# Mutating a minibinder against YopX

The target was the YopX protein from Assiduviridae.

Target sequence: MREIEFRGISIETNKIIYGSLAVPNMGTNCVYIYNTDSVQYTGELAQYEVYPESIGQHIDYKDKTEKKIFEGDIIRLHTGVSFVDDQLMKVCFHQGSFGLRSLEHDGISVFTSFTPMCAISRDLIDRNIFKEVEEVLEVVGNIHQNKELIK

Starting binder sequence: SKKDLDRETLEYLARKVARDIFEHYRELALAYMRKNGMPITDEGIEKMIDAIAQEIIDIWLAQ

A model of the two together, with the target as the first chain:
Amino acid sequence: MREIEFRGISIETNKIIYGSLAVPNMGTNCVYIYNTDSVQYTGELAQYEVYPESIGQHIDYKDKTEKKIFEGDIIRLHTGVSFVDDQLMKVCFHQGSFGLRSLEHDGISVFTSFTPMCAISRDLIDRNIFKEVEEVLEVVGNIHQNKELIK
Amino acid sequence: SKKDLDRETLEYLARKVARDIFEHYRELALAYMRKNGMPITDEGIEKMIDAIAQEIIDIWLAQ
Repeated sequence: MREIEFRGISIETNKIIYGSLAVPNMGTNCVYIYNTDSVQYTGELAQYEVYPESIGQHIDYKDKTEKKIFEGDIIRLHTGVSFVDDQLMKVCFHQGSFGLRSLEHDGISVFTSFTPMCAISRDLIDRNIFKEVEEVLEVVGNIHQNKELIK
Repeated sequence: SKKDLDRETLEYLARKVARDIFEHYRELALAYMRKNGMPITDEGIEKMIDAIAQEIIDIWLAQ
């Protein structure tokens, strides 16, 4: 089964909480994460209200150090190929897929391009440059806690 | 393994991959060339492809 996990920033503590997302369909803007790493004595998961804008989903990829990658993470690419190397990218969801969008403004058209993760994998693995796409990914922060990386 | 290939064969394979990558990402590659003052000419493009090929060789040999 594909790993399904979310994160969000707790309104009460300002800490990142990982777990299962609950978004009410009607009547409220409240968003909750049920922490999968903590079970109360009742057998229930600990519940945290989170900032809705802080929600990110695990994209089913890990970086080169085995760190799980979530929407809103900031990734540095280590491709070793000059025009696609050492680039800061934001992990985002666009038109039904997870992918990367450049945070670096080195040209007027490049920073607006969305590149799906499957396209990156196809280009690197199918051409025998790397064995796994994760080899070139490094999580260096996220858009909520590392605003200094956003230009 | 790429490490077992003679240099001439390695360069040939790397150049084929580099050209394929250049054409697939043509807009990005051209933008990179313009930012770095590389001429957008047939000669300039072939030099860019040669540079990409060397980068690929370095990746293969580091594995």

All structures and binding changes described here were computed by a predictive model, and none was measured.

## The binder's first helix

The first variant carried F22Y, and its binding was expected to stay level with that of the template, at this point the starting design. Binder F22 had no consistent contact with the target, and the model could not place the tyrosine with confidence. The added hydroxyl therefore had no evident partner, and the mutation was not kept.

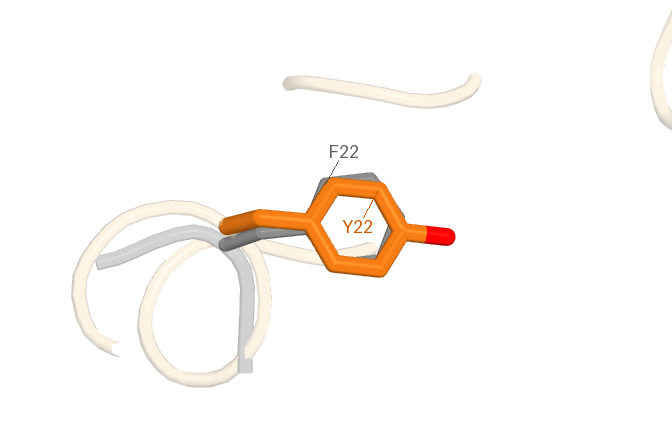
Binder mutation F22Y, with the old side chain in gray and the new one in orange; target residues, blue in the close-ups, are too distant to be drawn here. In every panel, a dashed line is a polar contact in that particular model; a bond that most other predictions lack is treated as absent in the text.

For V17T, the predicted affinity showed no real departure from the template. The binder's valine had rested against target R127 and I129, while threonine reached only R127. Threonine has nearly the shape of valine, with a hydroxyl in place of a methyl, and that resemblance may have been enough at this position. V17 stayed.

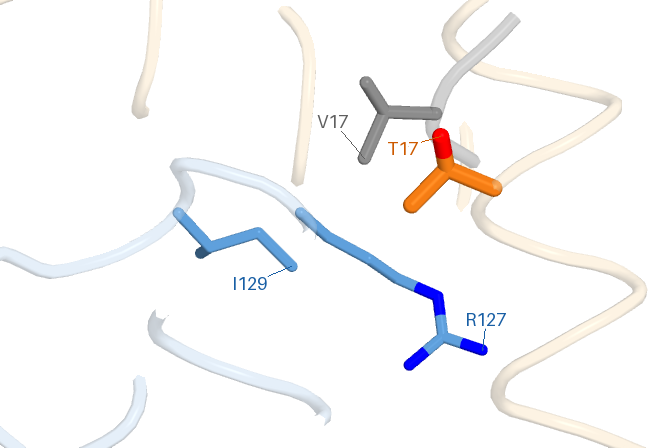
Binder mutation V17T beside target R127 and I129.

Y25H left modelled binding essentially unaffected. Binder Y25 had lain against target F83 and D123 and formed a hydrogen bond to D123, and histidine did the same, although neighbouring binder H24 lost its hydrogen bond to target R122. Both side chains combine a flat ring with a hydrogen bond donor, which probably let one stand in for the other. The template kept tyrosine.

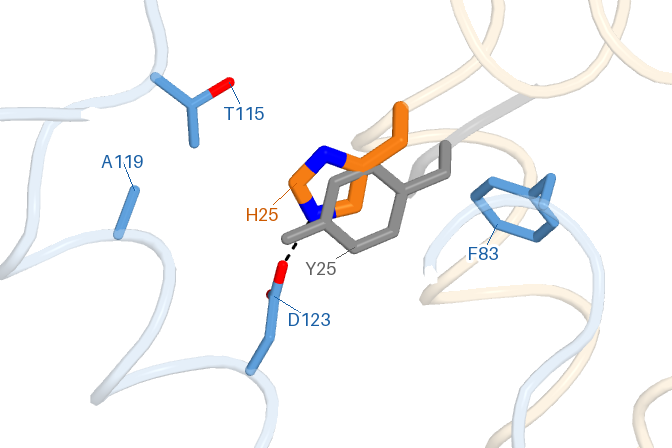
Binder mutation Y25H with target F83, T115, A119 and D123.

The sequence containing Y32Q was predicted to bind about as tightly as the template. Binder Y32 had leaned on target S82 and F83, whereas the position of the glutamine was uncertain. Losing the ring at no clear cost suggested that it was dispensable in this design, though the uncertain placement limited that reading. The mutation was dropped.

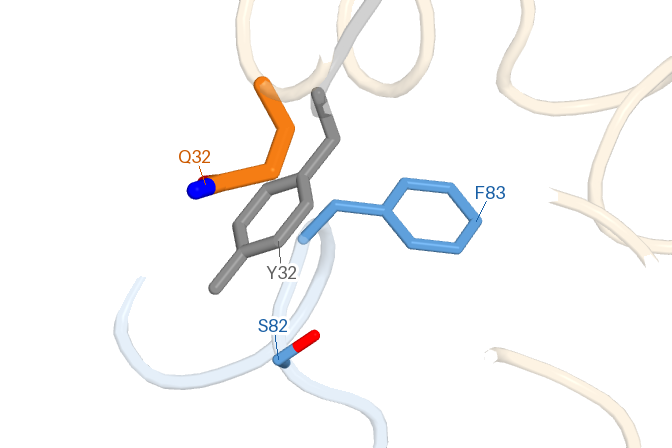
Binder mutation Y32Q near target S82 and F83.

## The second helix and the target's loops

With I52T, binding was expected to increase greatly over the template. Binder position 52 touched target F83 both as isoleucine and as threonine, so the contact changes lay elsewhere: binder F22 now reached F83, and binder Y25 gained contact with target V84.

Threonine keeps the branch next to the backbone but is smaller and more polar. One plausible reading was that the reduced bulk let the F83 loop settle further between the binder's helices, bringing it within reach of those aromatic side chains. No hydrogen bond from the new hydroxyl to the target was seen. I52T became part of the template.

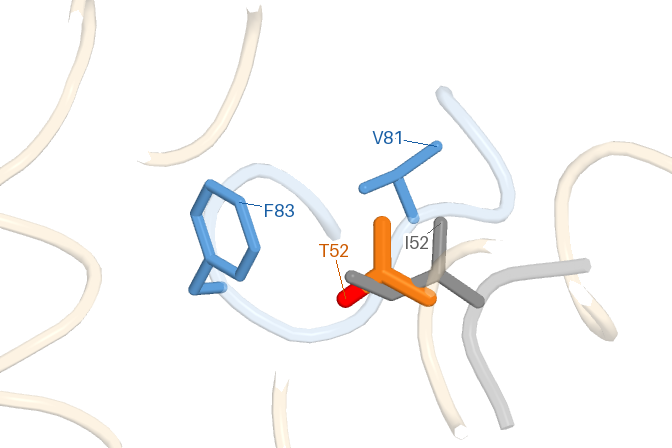
Binder mutation I52T with target V81 and F83.

The affinity prediction for I59L was an improvement over the I52T template. Like isoleucine, the binder's new leucine sat against target G80 and I129. Around it, binder I56 gained contact with I129, binder H24 came against target D123, and the hydrogen bond from binder W60 moved from the backbone of target N128 to that of R127. A salt bridge between binder K35 and target E104 was lost.

Leucine has the same size as isoleucine but branches farther from the backbone, and it generally suits a helix better. That change of shape may have allowed a closer fit around I129. The mutation was carried forward, giving a template with both I52T and I59L.

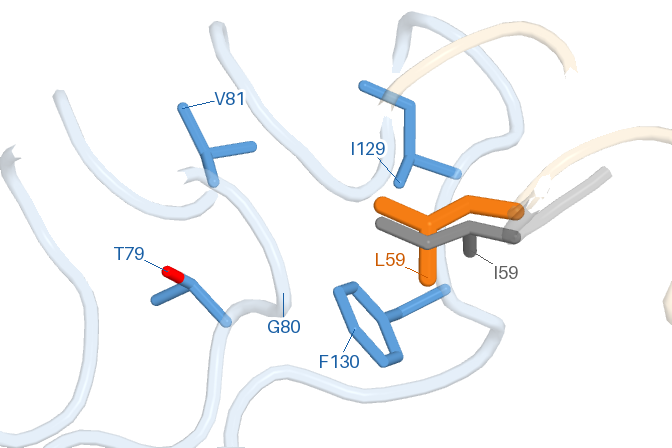
Binder mutation I59L among target T79, G80, V81, I129 and F130.

## Around target R127, N128 and I129

V17I came out with poorer predicted binding than the template. Both valine and isoleucine at this binder position touched target R127, so the extra carbon brought no new partner, and binder H24 lost its contact with target D123. Since the similarly sized threonine had been tolerated in the starting design, the likeliest problem was added bulk, perhaps nudging the first helix out of place. V17 was retained.

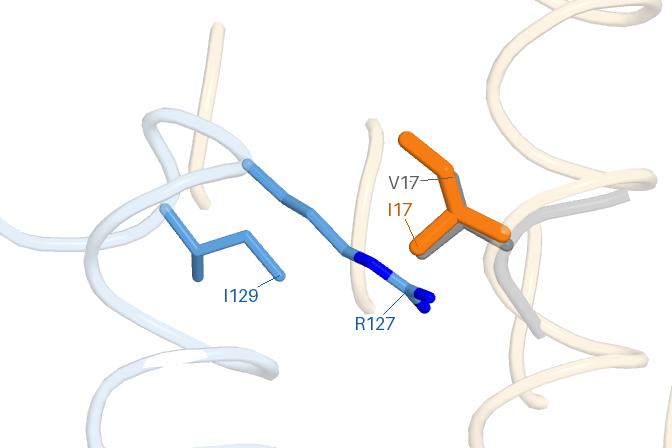
Binder mutation V17I next to target R127 and I129.

The K2M variant was modelled as binding with much the same tightness as the template. K2, in the loop at the binder's N-terminus, had only grazed target N128, and methionine made no lasting contact. Trading a charge for a hydrophobic chain seemed to matter little so far out on the edge, and the template was unchanged.

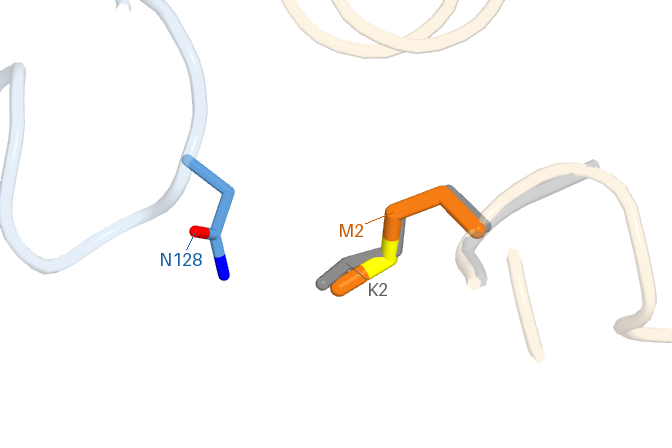
Binder mutation K2M near target N128.

Once W60Y was introduced, binding was expected to fall far below that of the template. Binder W60 had both covered target I129 and formed a hydrogen bond to the backbone of R127. Tyrosine kept the I129 contact but lost the bond, and farther away binder A31 parted from target D106.

The indole of tryptophan offers a broad surface and an NH donor in one rigid group. Tyrosine can also donate a hydrogen bond, but from the tip of a smaller ring, which probably put its donor in the wrong place for the target backbone. W60 stayed.

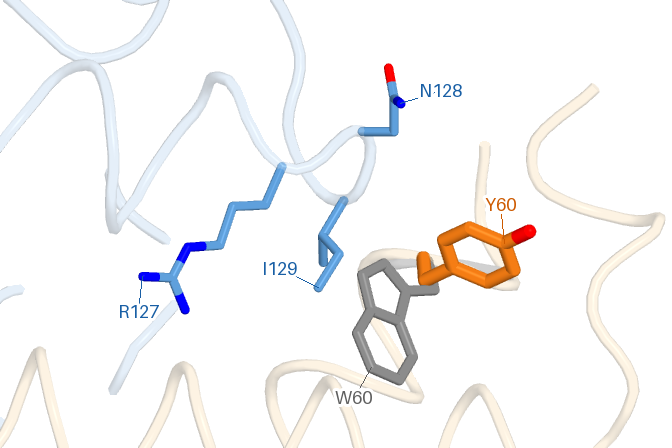
Binder mutation W60Y with target R127, N128 and I129.

## The first helix, from F83 to D106

For L28R, computed affinity declined from the template. Binder L28 had been in contact with target F111, and arginine gave that up for a hydrogen bond to target T115. The surroundings included the nonpolar target residues F83, V84, M89 and L100. The new bond probably could not repay the cost of moving a charged group out of water into such a place, and the mutation was discarded.

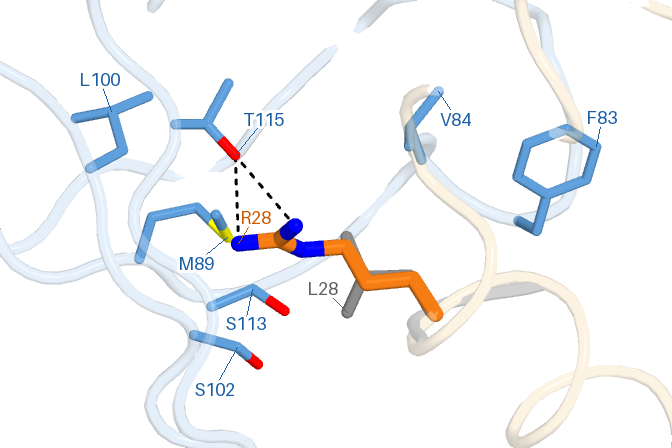
Binder mutation L28R amid target F83, V84, M89, L100, S102, S113 and T115.

F22M gave weaker modelled binding than the template. Binder F22 had been touching target F83 since I52T. Methionine also touched it, and binder M48 gained contact with F83 too, so a simple loss of partners did not explain the decline. A flexible chain may have supported the target's ring less well than a rigid aromatic face. The template kept F22.

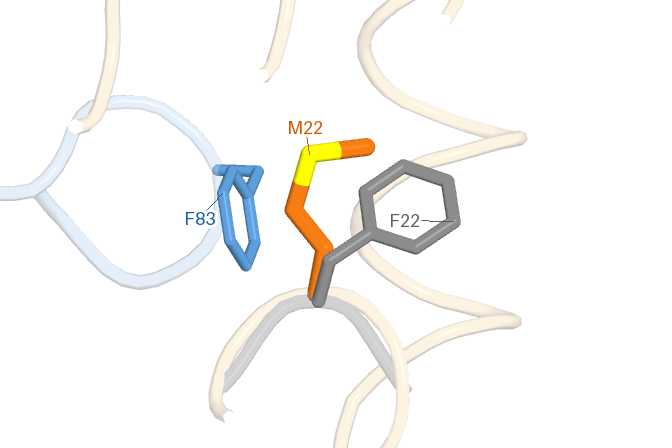
Binder mutation F22M beside target F83.

The sequence containing F22V was predicted to bind more loosely than the template. Valine still met target F83 and binder M48 again moved into contact with it, while binder A31 lost target D106. With both a long and a short nonpolar replacement faring worse, the ring itself appeared to matter. The earlier neutral F22Y fitted this view, though it had been tried before position 22 touched the target. F22V was not adopted.

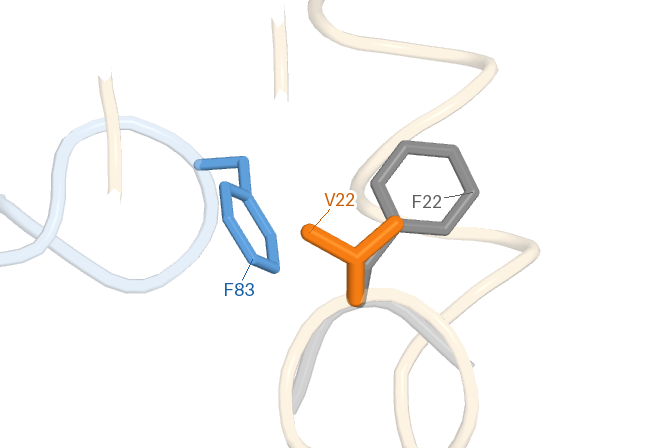
Binder mutation F22V beside target F83.

With R34F, binding was expected to remain level with the template. Binder R34 had formed a salt bridge with target D106. Phenylalanine found no stable contact, and binder A31 also lost its contact with D106. Salt bridges at an interface's rim compete with water and often add little, which may have been the case here. R34 was left in place.

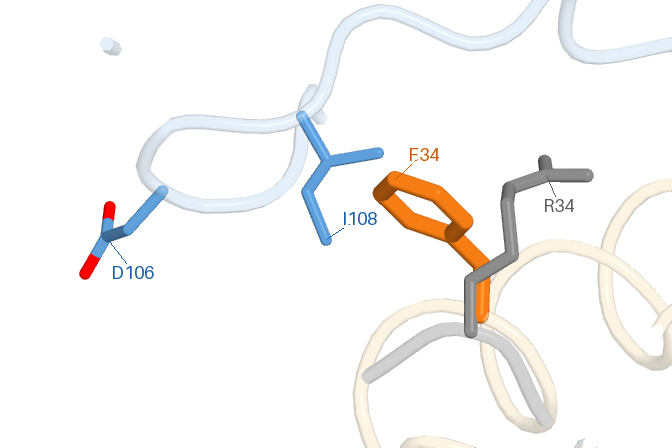
Binder mutation R34F near target D106 and I108.

## Between the helices and the target

M48R produced no appreciable shift in predicted affinity from the template. M48, on the binder's second helix, had only brushed target F83, and arginine brushed S82 and F83, while binder E55 lost contact with target V81. This position was probably peripheral enough for the charge to stay in water, unlike that of arginine at position 28. The mutation was not kept.

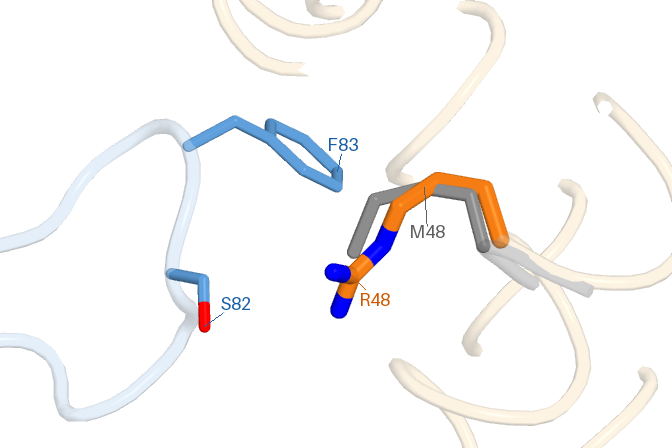
Binder mutation M48R near target S82 and F83.

The computed result for I56T was much poorer binding than the template. Binder I56 had pressed against target I129, and the shorter threonine had no dependable contact. On the first helix, binder L28 lost target F111 and binder A31 lost target D106, although binder M48 gained F83.

The same substitution had been strongly favored one turn away, at position 52, where threonine still reached its partner. Here it apparently removed hydrophobic support for I129, and the distant losses hinted at a wider shift in how the binder sat. I56 was retained.

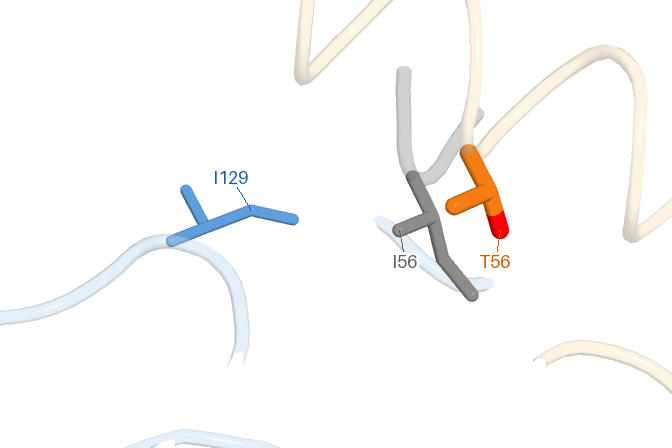
Binder mutation I56T next to target I129.

The L28M variant was predicted to bind about as tightly as the template. The binder's leucine had contacted target F111, whereas methionine lay against target V84, Q87 and M89. Both arginine and methionine had left F111, but only arginine had lowered predicted binding. This suggested that an uncharged, hydrophobic side chain mattered more than any particular partner. L28 stayed.

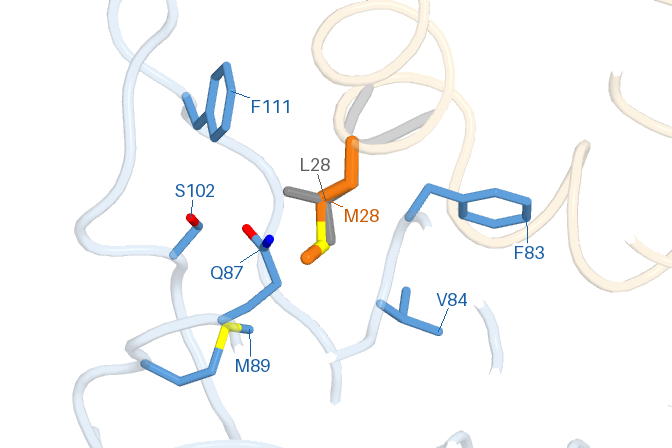
Binder mutation L28M among target F83, V84, Q87, M89, S102 and F111.

## What the target wants from a binder

The best design carried I52T and I59L. It was predicted to bind far better than the starting design, with a confidently modelled interface.

Final binder sequence: SKKDLDRETLEYLARKVARDIFEHYRELALAYMRKNGMPITDEGIEKMIDATAQEIIDLWLAQ

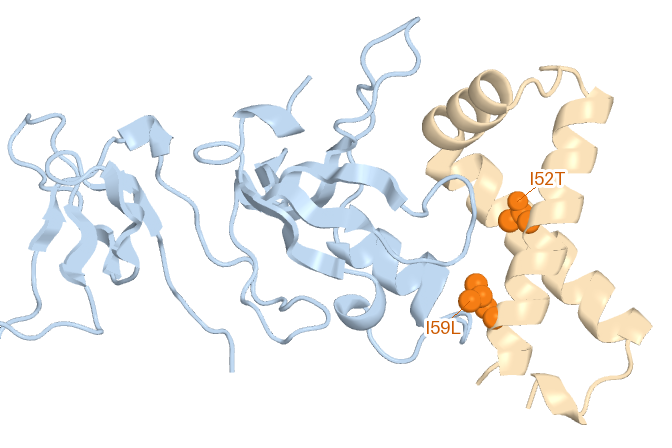
The final complex, with the target in pale blue, the binder in pale orange and the side chains that differ from the start as orange spheres.

The predictions favored a close fit around two hydrophobic target residues, F83 and I129. F83 was surrounded by binder I21, F22, Y25, A29, Y32 and T52. There the preference was for an aromatic ring at 22, the smaller threonine over isoleucine at 52, and a hydrophobic side chain such as leucine or methionine at nearby 28. Around I129, the favored residues were isoleucine at 56, leucine at 59 and tryptophan at 60, which also bonded to the backbone of target R127.

Polar contacts bordered these patches. Binder Y25 bonded to target D123, a role histidine could fill in the starting design. Binder D20 paired with target R127, H24 bonded to R122 and D123, E27 to T112 and S113, E55 to S82, and Q63 to the backbone of N128 and I129, but none of these five binder positions was mutated, so their importance remained untested.

Binder positions 2, 32, 34 and 48 each tolerated the one change tried. The predictions argued against extra bulk at 17, methionine or valine at 22 and arginine at 28, and most strongly against threonine at 56 and tyrosine at 60.